Fitting a minibinder to a helix of a DUF3303 protein

The chemical problem at this site is how to grip a surface of very uneven relief. The target, a DUF3303 domain-containing protein from Burkholderiales, offers a helical face on which alanines and a glycine lie between projecting aromatic rings and a lysine, with charged and polar groups on the strands and loops nearby. A partner has to accommodate all of these at once.

Target sequence: MLFLLTNRTRAGLGAAQFGELAALAKAFYAAIPPGVEIRGEFAALDRTHNYTLLEAPDLETVQRIQAPFAPYTETTIVAVQEISGWTAS

Starting sequence of the 93-residue minibinder: GILAALNEAVAKASDPDRPLRAFLNFFGPGEKDDDGRTIIAAFLRIKGRDKKGERRTFHYPIIVVADDEEEAEEAFEEELKEAIKEAKEKLDQ

In silico complex, binder last:
Amino acid sequence: MLFLLTNRTRAGLGAAQFGELAALAKAFYAAIPPGVEIRGEFAALDRTHNYTLLEAPDLETVQRIQAPFAPYTETTIVAVQEISGWTAS
Amino acid sequence: GILAALNEAVAKASDPDRPLRAFLNFFGPGEKDDDGRTIIAAFLRIKGRDKKGERRTFHYPIIVVADDEEEAEEAFEEELKEAIKEAKEKLDQ
């Protein structure tokens, strides 16, 4: 299943909290769970949001991945489907 | 600025047959701590091929705190350059 994650870093974080967020990000990229694949990563040009297109087995897996990040980011998770027919393939 | 420094450092370290790619994700538009000091926090990913042709990815969290934005940007750019240099050295081993 394909999920679109919209992330926004919470306001009021200090250097220590950014250090914790960075460590969580490093751990995730170093050991992406089985059945999970990053299909795309995008940043808003104003740096207010990040978007991740994530393949995962189910919503519970995505929620489990995001749970440690909750103190640092506001995340919306939407199950999505690729719209076919816009590009010839 | 930071993006110009990133592009310059990547270009200097990159080889035409083994180019470097860098991705810089800021953790926000810029923050102040409780003392009004500037915090710049980001996650740098550097990708390239080593001399054996194997793809490698390096991860460098960069967090700087300084009295003002100019000092924070200078400190961030120095850490950025050092991270790219370290990644290039590892790729060239």

All structures and binding changes here come from computation on predicted interfaces, and none has been measured.

The starting binder lays a sheet against the helix. Its Glu31, Ile39, Ala41 and Ile63 gather around target Phe18, as does Phe27 from a loop. Farther along, binder Phe43, Arg45 and His59 meet target Tyr29, and Arg45 forms a salt bridge with target Glu41. Each variant is made from the current lead, initially this design, and compared with it.

We begin with Val65Met, on the binder's fourth strand, where the valine only grazes target Ala15. In a word, the prediction is worse. The model finds no convincing placement for the variant, and so slight an original contact does little to explain why. Valine stays.

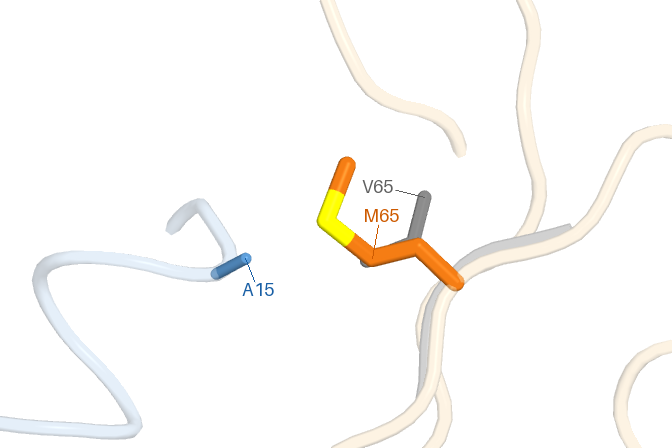
Val65Met beside target Ala15, overlaid on the earlier design's pose, with the old side chain gray, the new one orange and target residues blue. Throughout, dashed lines are the polar contacts of just the one model drawn; the text follows the consensus of the predictions, so the two can differ.

Phe43Leu changes a third-strand ring that rests on target Ala25, Lys26 and Tyr29. The edit likely favors complex formation, and this variant becomes the current lead. Leucine keeps those partners, while binder Phe27 gains target Ala25, His59 gains target Ala30, and Pro61 gains target Lys26. A smaller hydrophobic side chain probably lets the surrounding sheet settle closer to the helix.

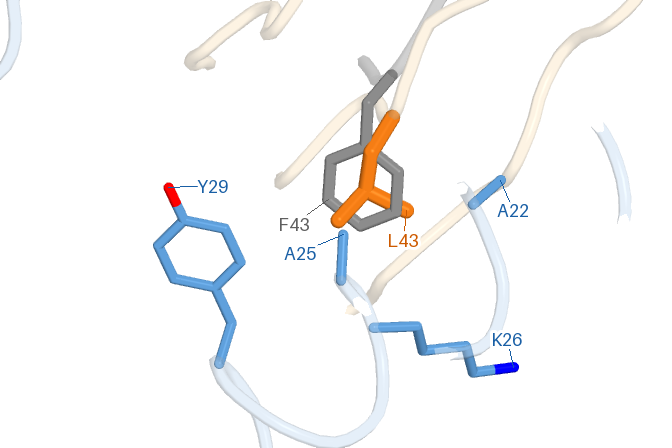
Phe43Leu with target Ala22, Ala25, Lys26 and Tyr29.

Ile39Leu alters a third-strand residue lying against target Gly14 and Phe18. This variant is one to drop, with much weaker predicted binding. No reliable complex emerges. The two side chains are isomers, so I suspect shape: isoleucine branches next to the backbone, which suits a strand and may fit better beside the target's ring.

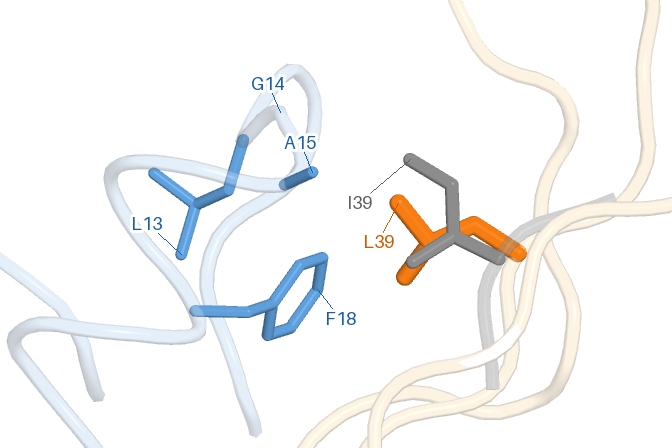
Ile39Leu with target Leu13, Gly14, Ala15 and Phe18.

The next variant combines Ile2Ser, Pro29Ala and Ala41Leu. Binder Ile2, in the first helix, brushes target Arg47, the loop residue Pro29 leans on that same arginine, and Ala41, on the third strand, sits against target Phe18. Against the current lead, the variant is predicted to bind far more weakly. Its placement is uncertain, and this comparison cannot separate lost packing at the arginine from added bulk at the ring.

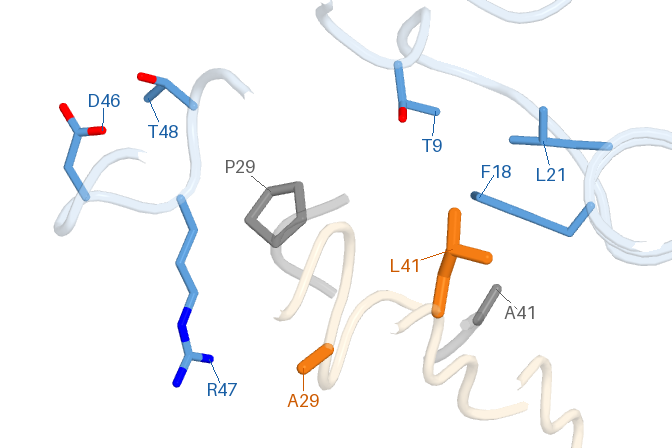
Ala41Leu and Pro29Ala with target Thr9, Phe18, Leu21, Asp46, Arg47 and Thr48.

Pro61Leu replaces a fourth-strand proline that touches target Ala22 and Lys26. My summary of the prediction is much worse. There is no trustworthy structure to inspect, but a branched hydrocarbon may be a poor match for this spot beside the lysine.

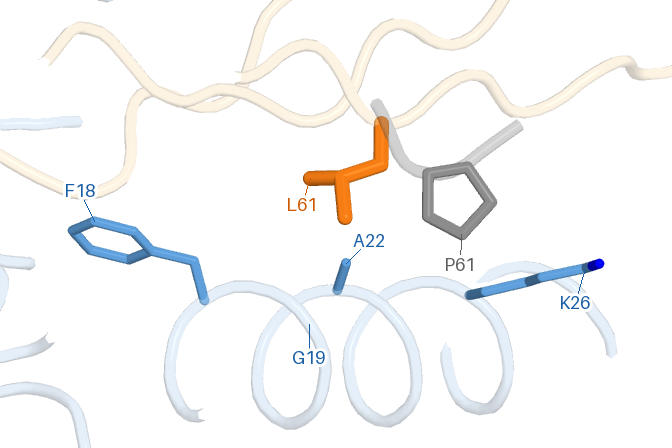
Pro61Leu with target Phe18, Gly19, Ala22 and Lys26.

Phe27Asn, Ile39Val and His59Asp come together. Binder Phe27 covers target Phe18, Leu21, Ala22 and Ala25 and makes a backbone hydrogen bond to target Thr9. Ile39 meets target Gly14 and Phe18, and His59, on the fourth strand, meets target Lys26, Tyr29 and Ala30. The set likely disfavors complex formation strongly. No dependable binding mode appears. Trading rings for small polar groups plausibly strips away packing, though no single edit can be blamed.

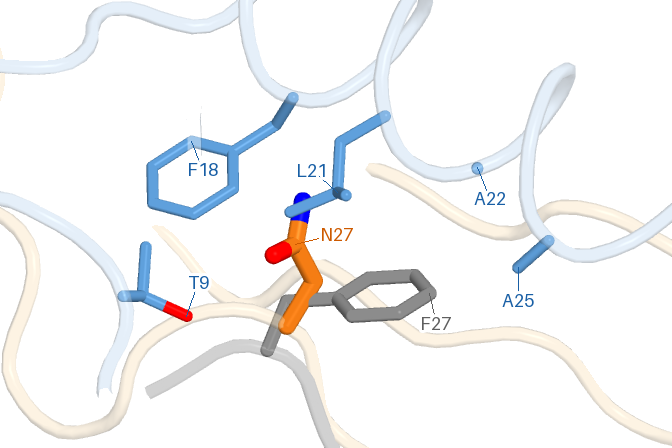
Phe27Asn overlaid on the earlier design's pose, with target Thr9, Phe18, Leu21, Ala22 and Ala25.

Phe27Tyr adds just a hydroxyl to the binder ring covering that patch around target Leu21. It is a discard, expected to bind far less well. The model cannot place it with confidence. My inference is that the ring occupies a snug, nonpolar space where a hydroxyl lacks room or a partner to repay its loss of water.

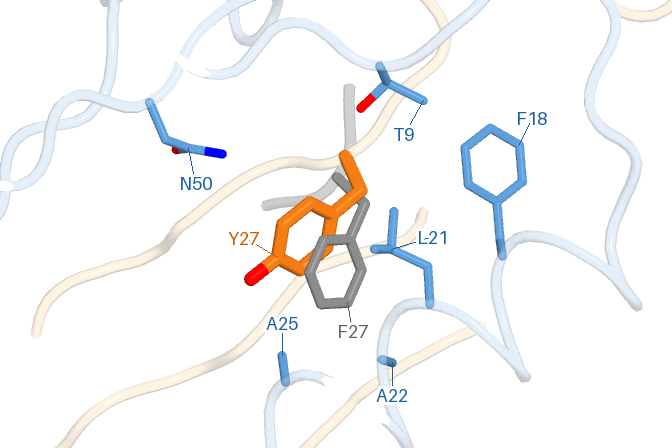
Phe27Tyr with target Thr9, Phe18, Leu21, Ala22, Ala25 and Asn50.

Another variant carries Asn25His, Leu43Met, Arg45Leu and Pro61Asp. Binder Asn25, on the first strand, hydrogen-bonds to target Tyr29, while Leu43 and Arg45 pack against that ring and Arg45 pairs with target Glu41. Pro61 touches target Ala22 and Lys26. Beside the current lead, computed binding is much weaker. The arrangement is unresolved. Leucine cannot make the arginine's salt bridge, which may matter, but any of these edits could contribute.

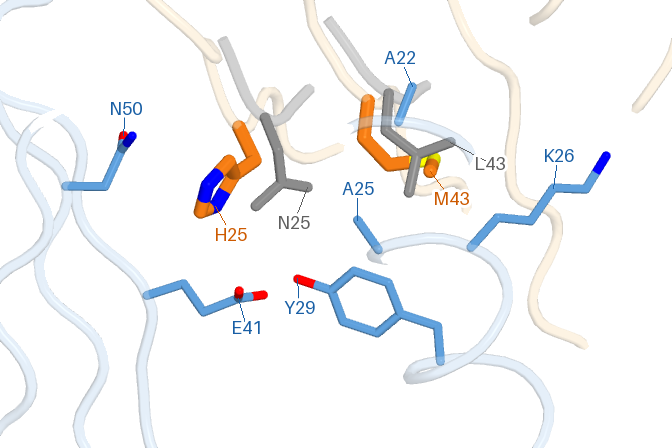
Leu43Met and Asn25His with target Ala22, Ala25, Lys26, Tyr29, Glu41 and Asn50.

Gly28Ile, Leu43Ile, Arg45Tyr and Ile63Val are tried as a group. The loop glycine skims target Thr9 and Arg47, Leu43 and Arg45 flank target Tyr29, and Ile63, on the fourth strand, contacts target Ala15, Phe18 and Gly19. Put briefly, the forecast is far worse. No credible complex results. Losing the charge that pairs with target Glu41 and crowding a glycine loop are both possible causes.

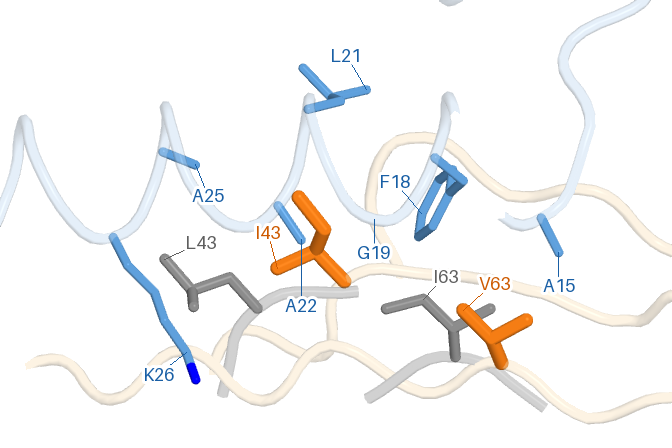
Leu43Ile and Ile63Val with target Ala15, Phe18, Gly19, Leu21, Ala22, Ala25 and Lys26.

Ala41Val enlarges the binder methyl group that meets target Phe18. This likely works heavily against complex formation. The model settles on no clear geometry. Valine ordinarily suits a strand better than alanine does, so the likelier trouble is space: the target's ring seems to need the hollow that alanine leaves.

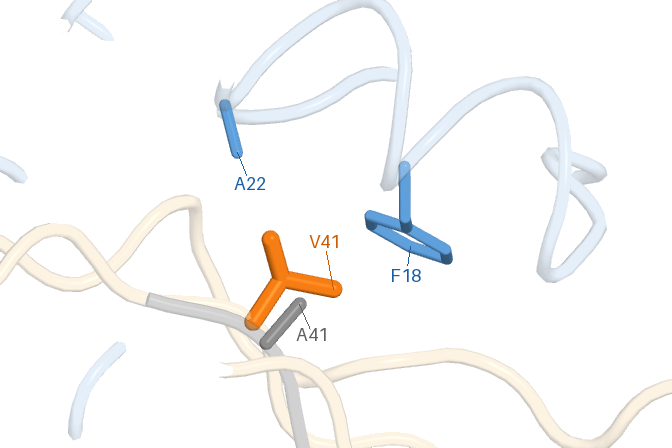
Ala41Val with target Phe18 and Ala22.

Pro61Val revisits the binder proline against target Ala22 and Lys26. This one is set aside, since it is predicted to bind less well. Valine keeps Ala22 but loses Lys26. Binder His59 also lets go of target Ala30, and Ile63 of target Ala15 and Gly19, suggesting that the fourth strand sits less closely along the helix.

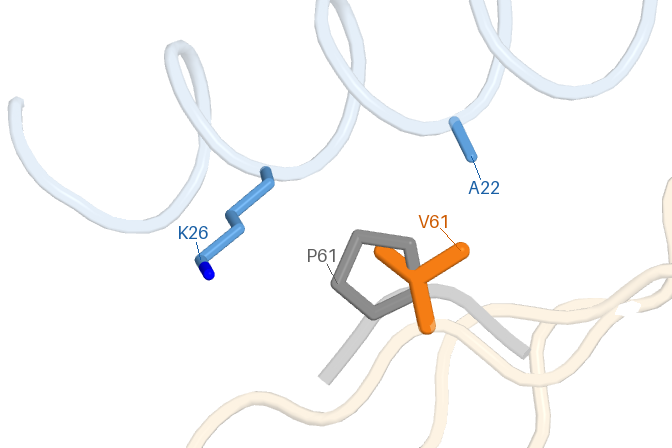
Pro61Val with target Ala22 and Lys26.

Glu31Lys reverses the charge of a second-strand residue that lies against target Phe18. Compared with the current lead, the variant is modelled as the weaker binder. The lysine leaves the ring and merely brushes target Ala11, while binder His59 loses target Ala30 and Pro61 loses target Lys26. The glutamate had no salt bridge to the target, so lost packing is a likelier explanation than a broken ion pair.

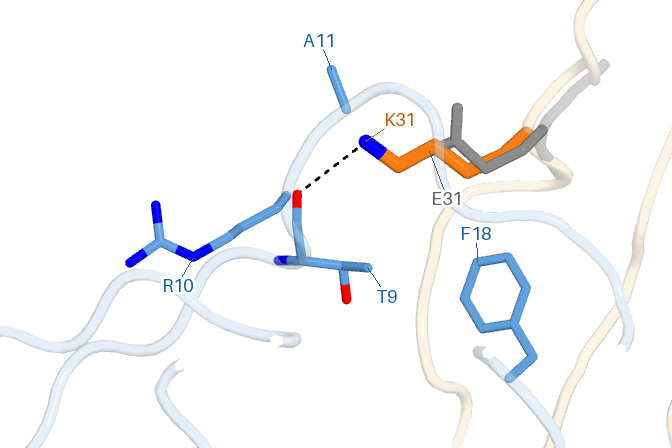
Glu31Lys with target Thr9, Arg10, Ala11 and Phe18.

Pro29Asp, Ala41Phe and His59Ile change the binder residues facing, respectively, target Arg47, target Phe18, and target Lys26, Tyr29 and Ala30. The short verdict from the model is much worse. It offers no firm placement. A ring at position 41 fits the crowding suspected with valine, although the accompanying edits prevent a clean attribution.

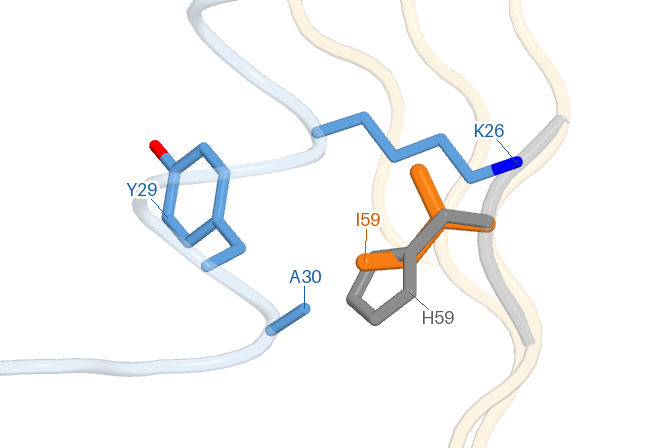
His59Ile overlaid on the earlier design's pose, with target Lys26, Tyr29 and Ala30.

Next come Pro29Arg, His59Phe and Val65Trp. The proline rests on target Arg47, the histidine spans target Lys26, Tyr29 and Ala30, and the valine is just within reach of target Ala15. Together they likely disfavor complex formation. Phe59 keeps the histidine's partners and Trp65 packs against Ala15, but Arg29, still touching target Arg47, brings like charges together. Binder Phe26 loses that arginine, Ile39 loses target Gly14, and Pro61 loses target Lys26. Repulsion is a reasonable suspect, though it is not tested alone.

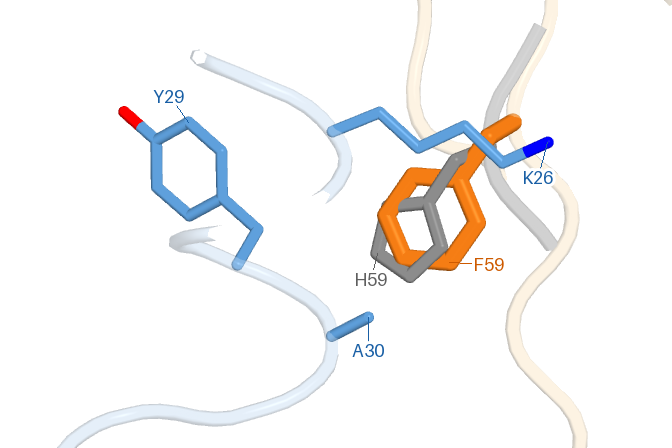
His59Phe with target Lys26, Tyr29 and Ala30.

Ala41Leu now appears by itself, at the binder's methyl contact with target Phe18. It is one to reject, with far weaker binding predicted. Again no reliable complex forms in the model. This edit alone could account for the earlier result with Ile2Ser and Pro29Ala, and it strengthens the inference that position 41 has little spare room.

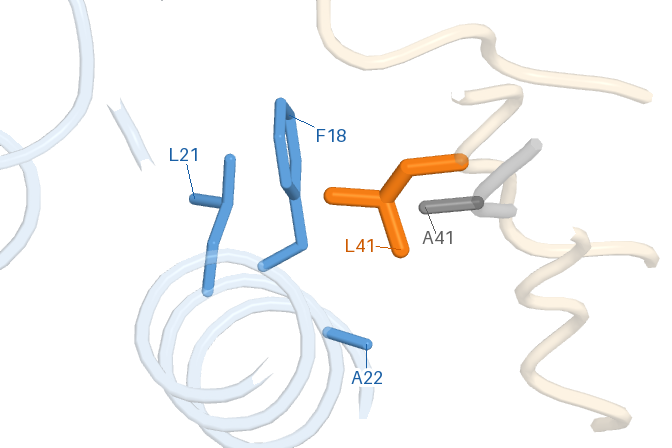
Ala41Leu with target Phe18, Leu21 and Ala22.

Ile2Ser, Asn25His, Phe27Met and Glu31Lys are combined. In the current lead, Ile2 grazes target Arg47, Asn25 hydrogen-bonds to target Tyr29, Phe27 covers the patch around target Leu21, and Glu31 meets target Phe18. Relative to that design, the variant is expected to bind much more weakly. Its position on the target is indeterminate. Glu31Lys was already unfavorable alone, and losing the flat ring at position 27 may add to the cost.

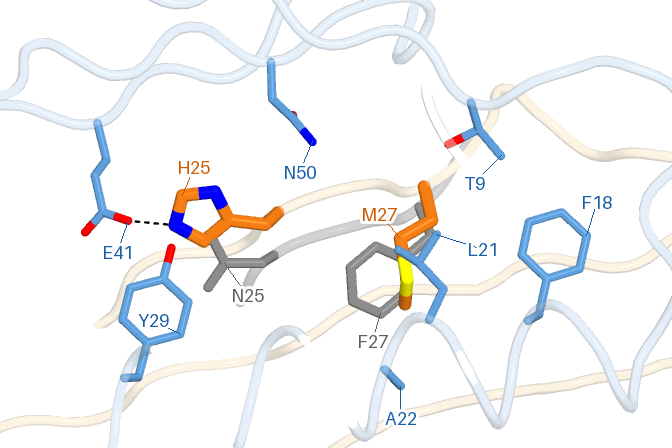
Phe27Met and Asn25His with target Thr9, Phe18, Leu21, Ala22, Tyr29, Glu41 and Asn50.

Another set is Glu31Ala, His59Phe, Ile63Val and Gln93Ser. Glu31 touches target Phe18, His59 lies across target Lys26, Tyr29 and Ala30, and Ile63 meets target Ala15, Phe18 and Gly19. The terminal Gln93 has no lasting target contact. In a word, the prediction is better, and the whole set enters the current lead. Ala31 keeps Phe18, Phe59 keeps the histidine's partners, Val63 gives up only Gly19, and Ser93 stays clear. Binder Phe27 loses its backbone hydrogen bond to target Thr9. Less polar surfaces against the target's rings may explain the gain, but the credit belongs to the group. His59Phe and Ile63Val both appeared in losing combinations, which shows how little a group reveals about each member.

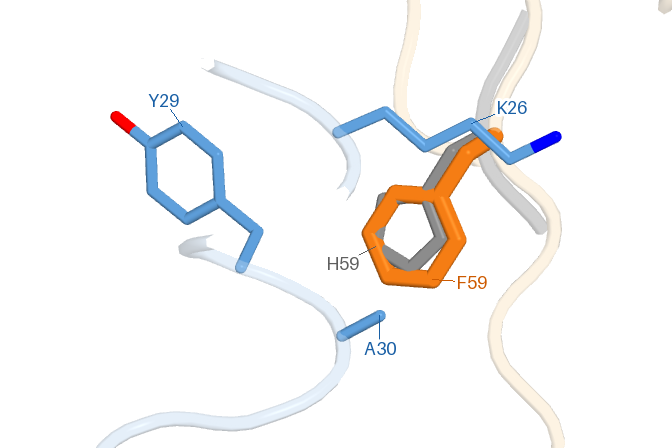
His59Phe with target Lys26, Tyr29 and Ala30.

Gly30Pro, Phe58Ile and Pro61Glu follow. Neither the loop glycine nor the fourth-strand phenylalanine touches the target consistently, while Pro61 rests on target Ala22 and Lys26. The combination likely favors complex formation and becomes the current lead. Glu61 keeps the proline's partners, adds target Ala23 and forms a salt bridge with Lys26. Pro30 brushes target Arg47, and Ile58 makes no persistent contact. The ion pair is an attractive explanation, as glutamate can pack with its methylenes while presenting a charge, but loop stiffening or the change at position 58 could contribute.

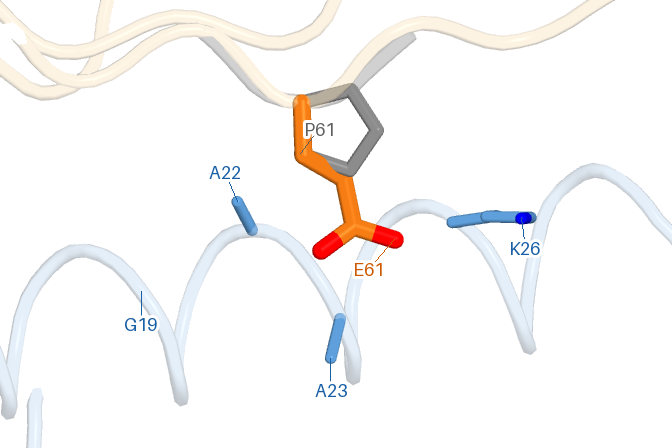
Pro61Glu with target Gly19, Ala22, Ala23 and Lys26.

Asn25Ser, Gly28Thr, Ile39Leu and Glu61Ala are made together. Asn25 hydrogen-bonds to target Tyr29, Gly28 skims target Thr9 and Arg47, Ile39 lies on target Gly14 and Phe18, and Glu61 holds the bridge to target Lys26. This variant is dropped, its predicted binding far weaker. The binder shifts: Thr28 and Ala61 now meet target Phe18, while Ser25 only grazes target Asn50 and Leu39 target Leu13. Binder Phe26 trades target Arg47 for target Leu21, Thr73 and a backbone hydrogen bond to Thr9, and Phe27 loses target Phe18 and Leu21. The new contacts apparently cannot replace the old, and Ile39Leu was already very costly alone.

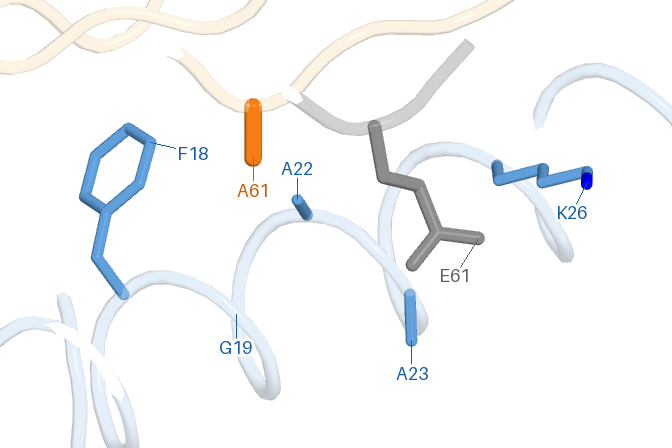
Glu61Ala with target Phe18, Gly19, Ala22, Ala23 and Lys26.

The best design overall therefore carries Gly30Pro, Glu31Ala, Phe43Leu, Phe58Ile, His59Phe, Pro61Glu, Ile63Val and Gln93Ser. It is predicted to bind far better than the start, through a confidently modelled interface.

Final sequence: GILAALNEAVAKASDPDRPLRAFLNFFGPPAKDDDGRTIIAALLRIKGRDKKGERRTIFYEIVVVADDEEEAEEAFEEELKEAIKEAKEKLDS

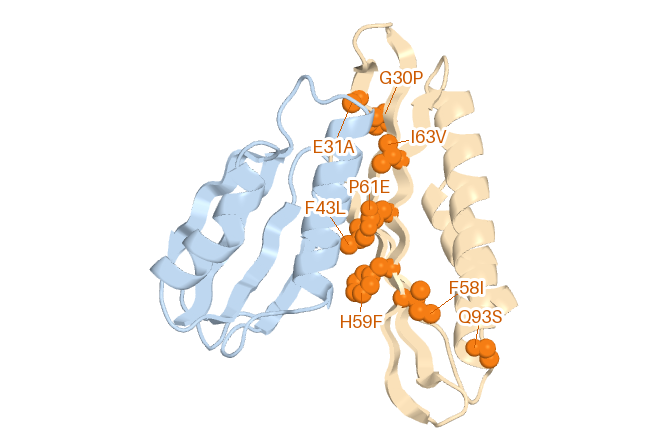
The final complex, with the target pale blue, the binder pale orange and side chains that differ from the start as orange spheres.

The predictions favor a closely fitted nonpolar surround for target Phe18. On the binder, that means phenylalanine at 27, isoleucine at 39 and alanine at 41, accompanied by alanine at 31 and valine at 63. Toward target Tyr29 they favor leucine over phenylalanine at 43, and accommodate phenylalanine at 59. Binder Phe26 and Pro29 pack against target Arg47, with Phe26 also making a backbone hydrogen bond to target Asn50.

The favored design also gives the target's polar groups partners: binder Asn25 for target Tyr29, Arg45 for target Glu41, and Glu61 for target Lys26. None of these was tested in isolation, so their individual worth is less certain. The predictions argue most clearly against enlarging binder position 41, adding a hydroxyl at 27, moving the branch at 39, or placing leucine at 61. They also disfavor valine at 61, lysine at 31 and methionine at 65, and, more tentatively, a positive charge beside target Arg47.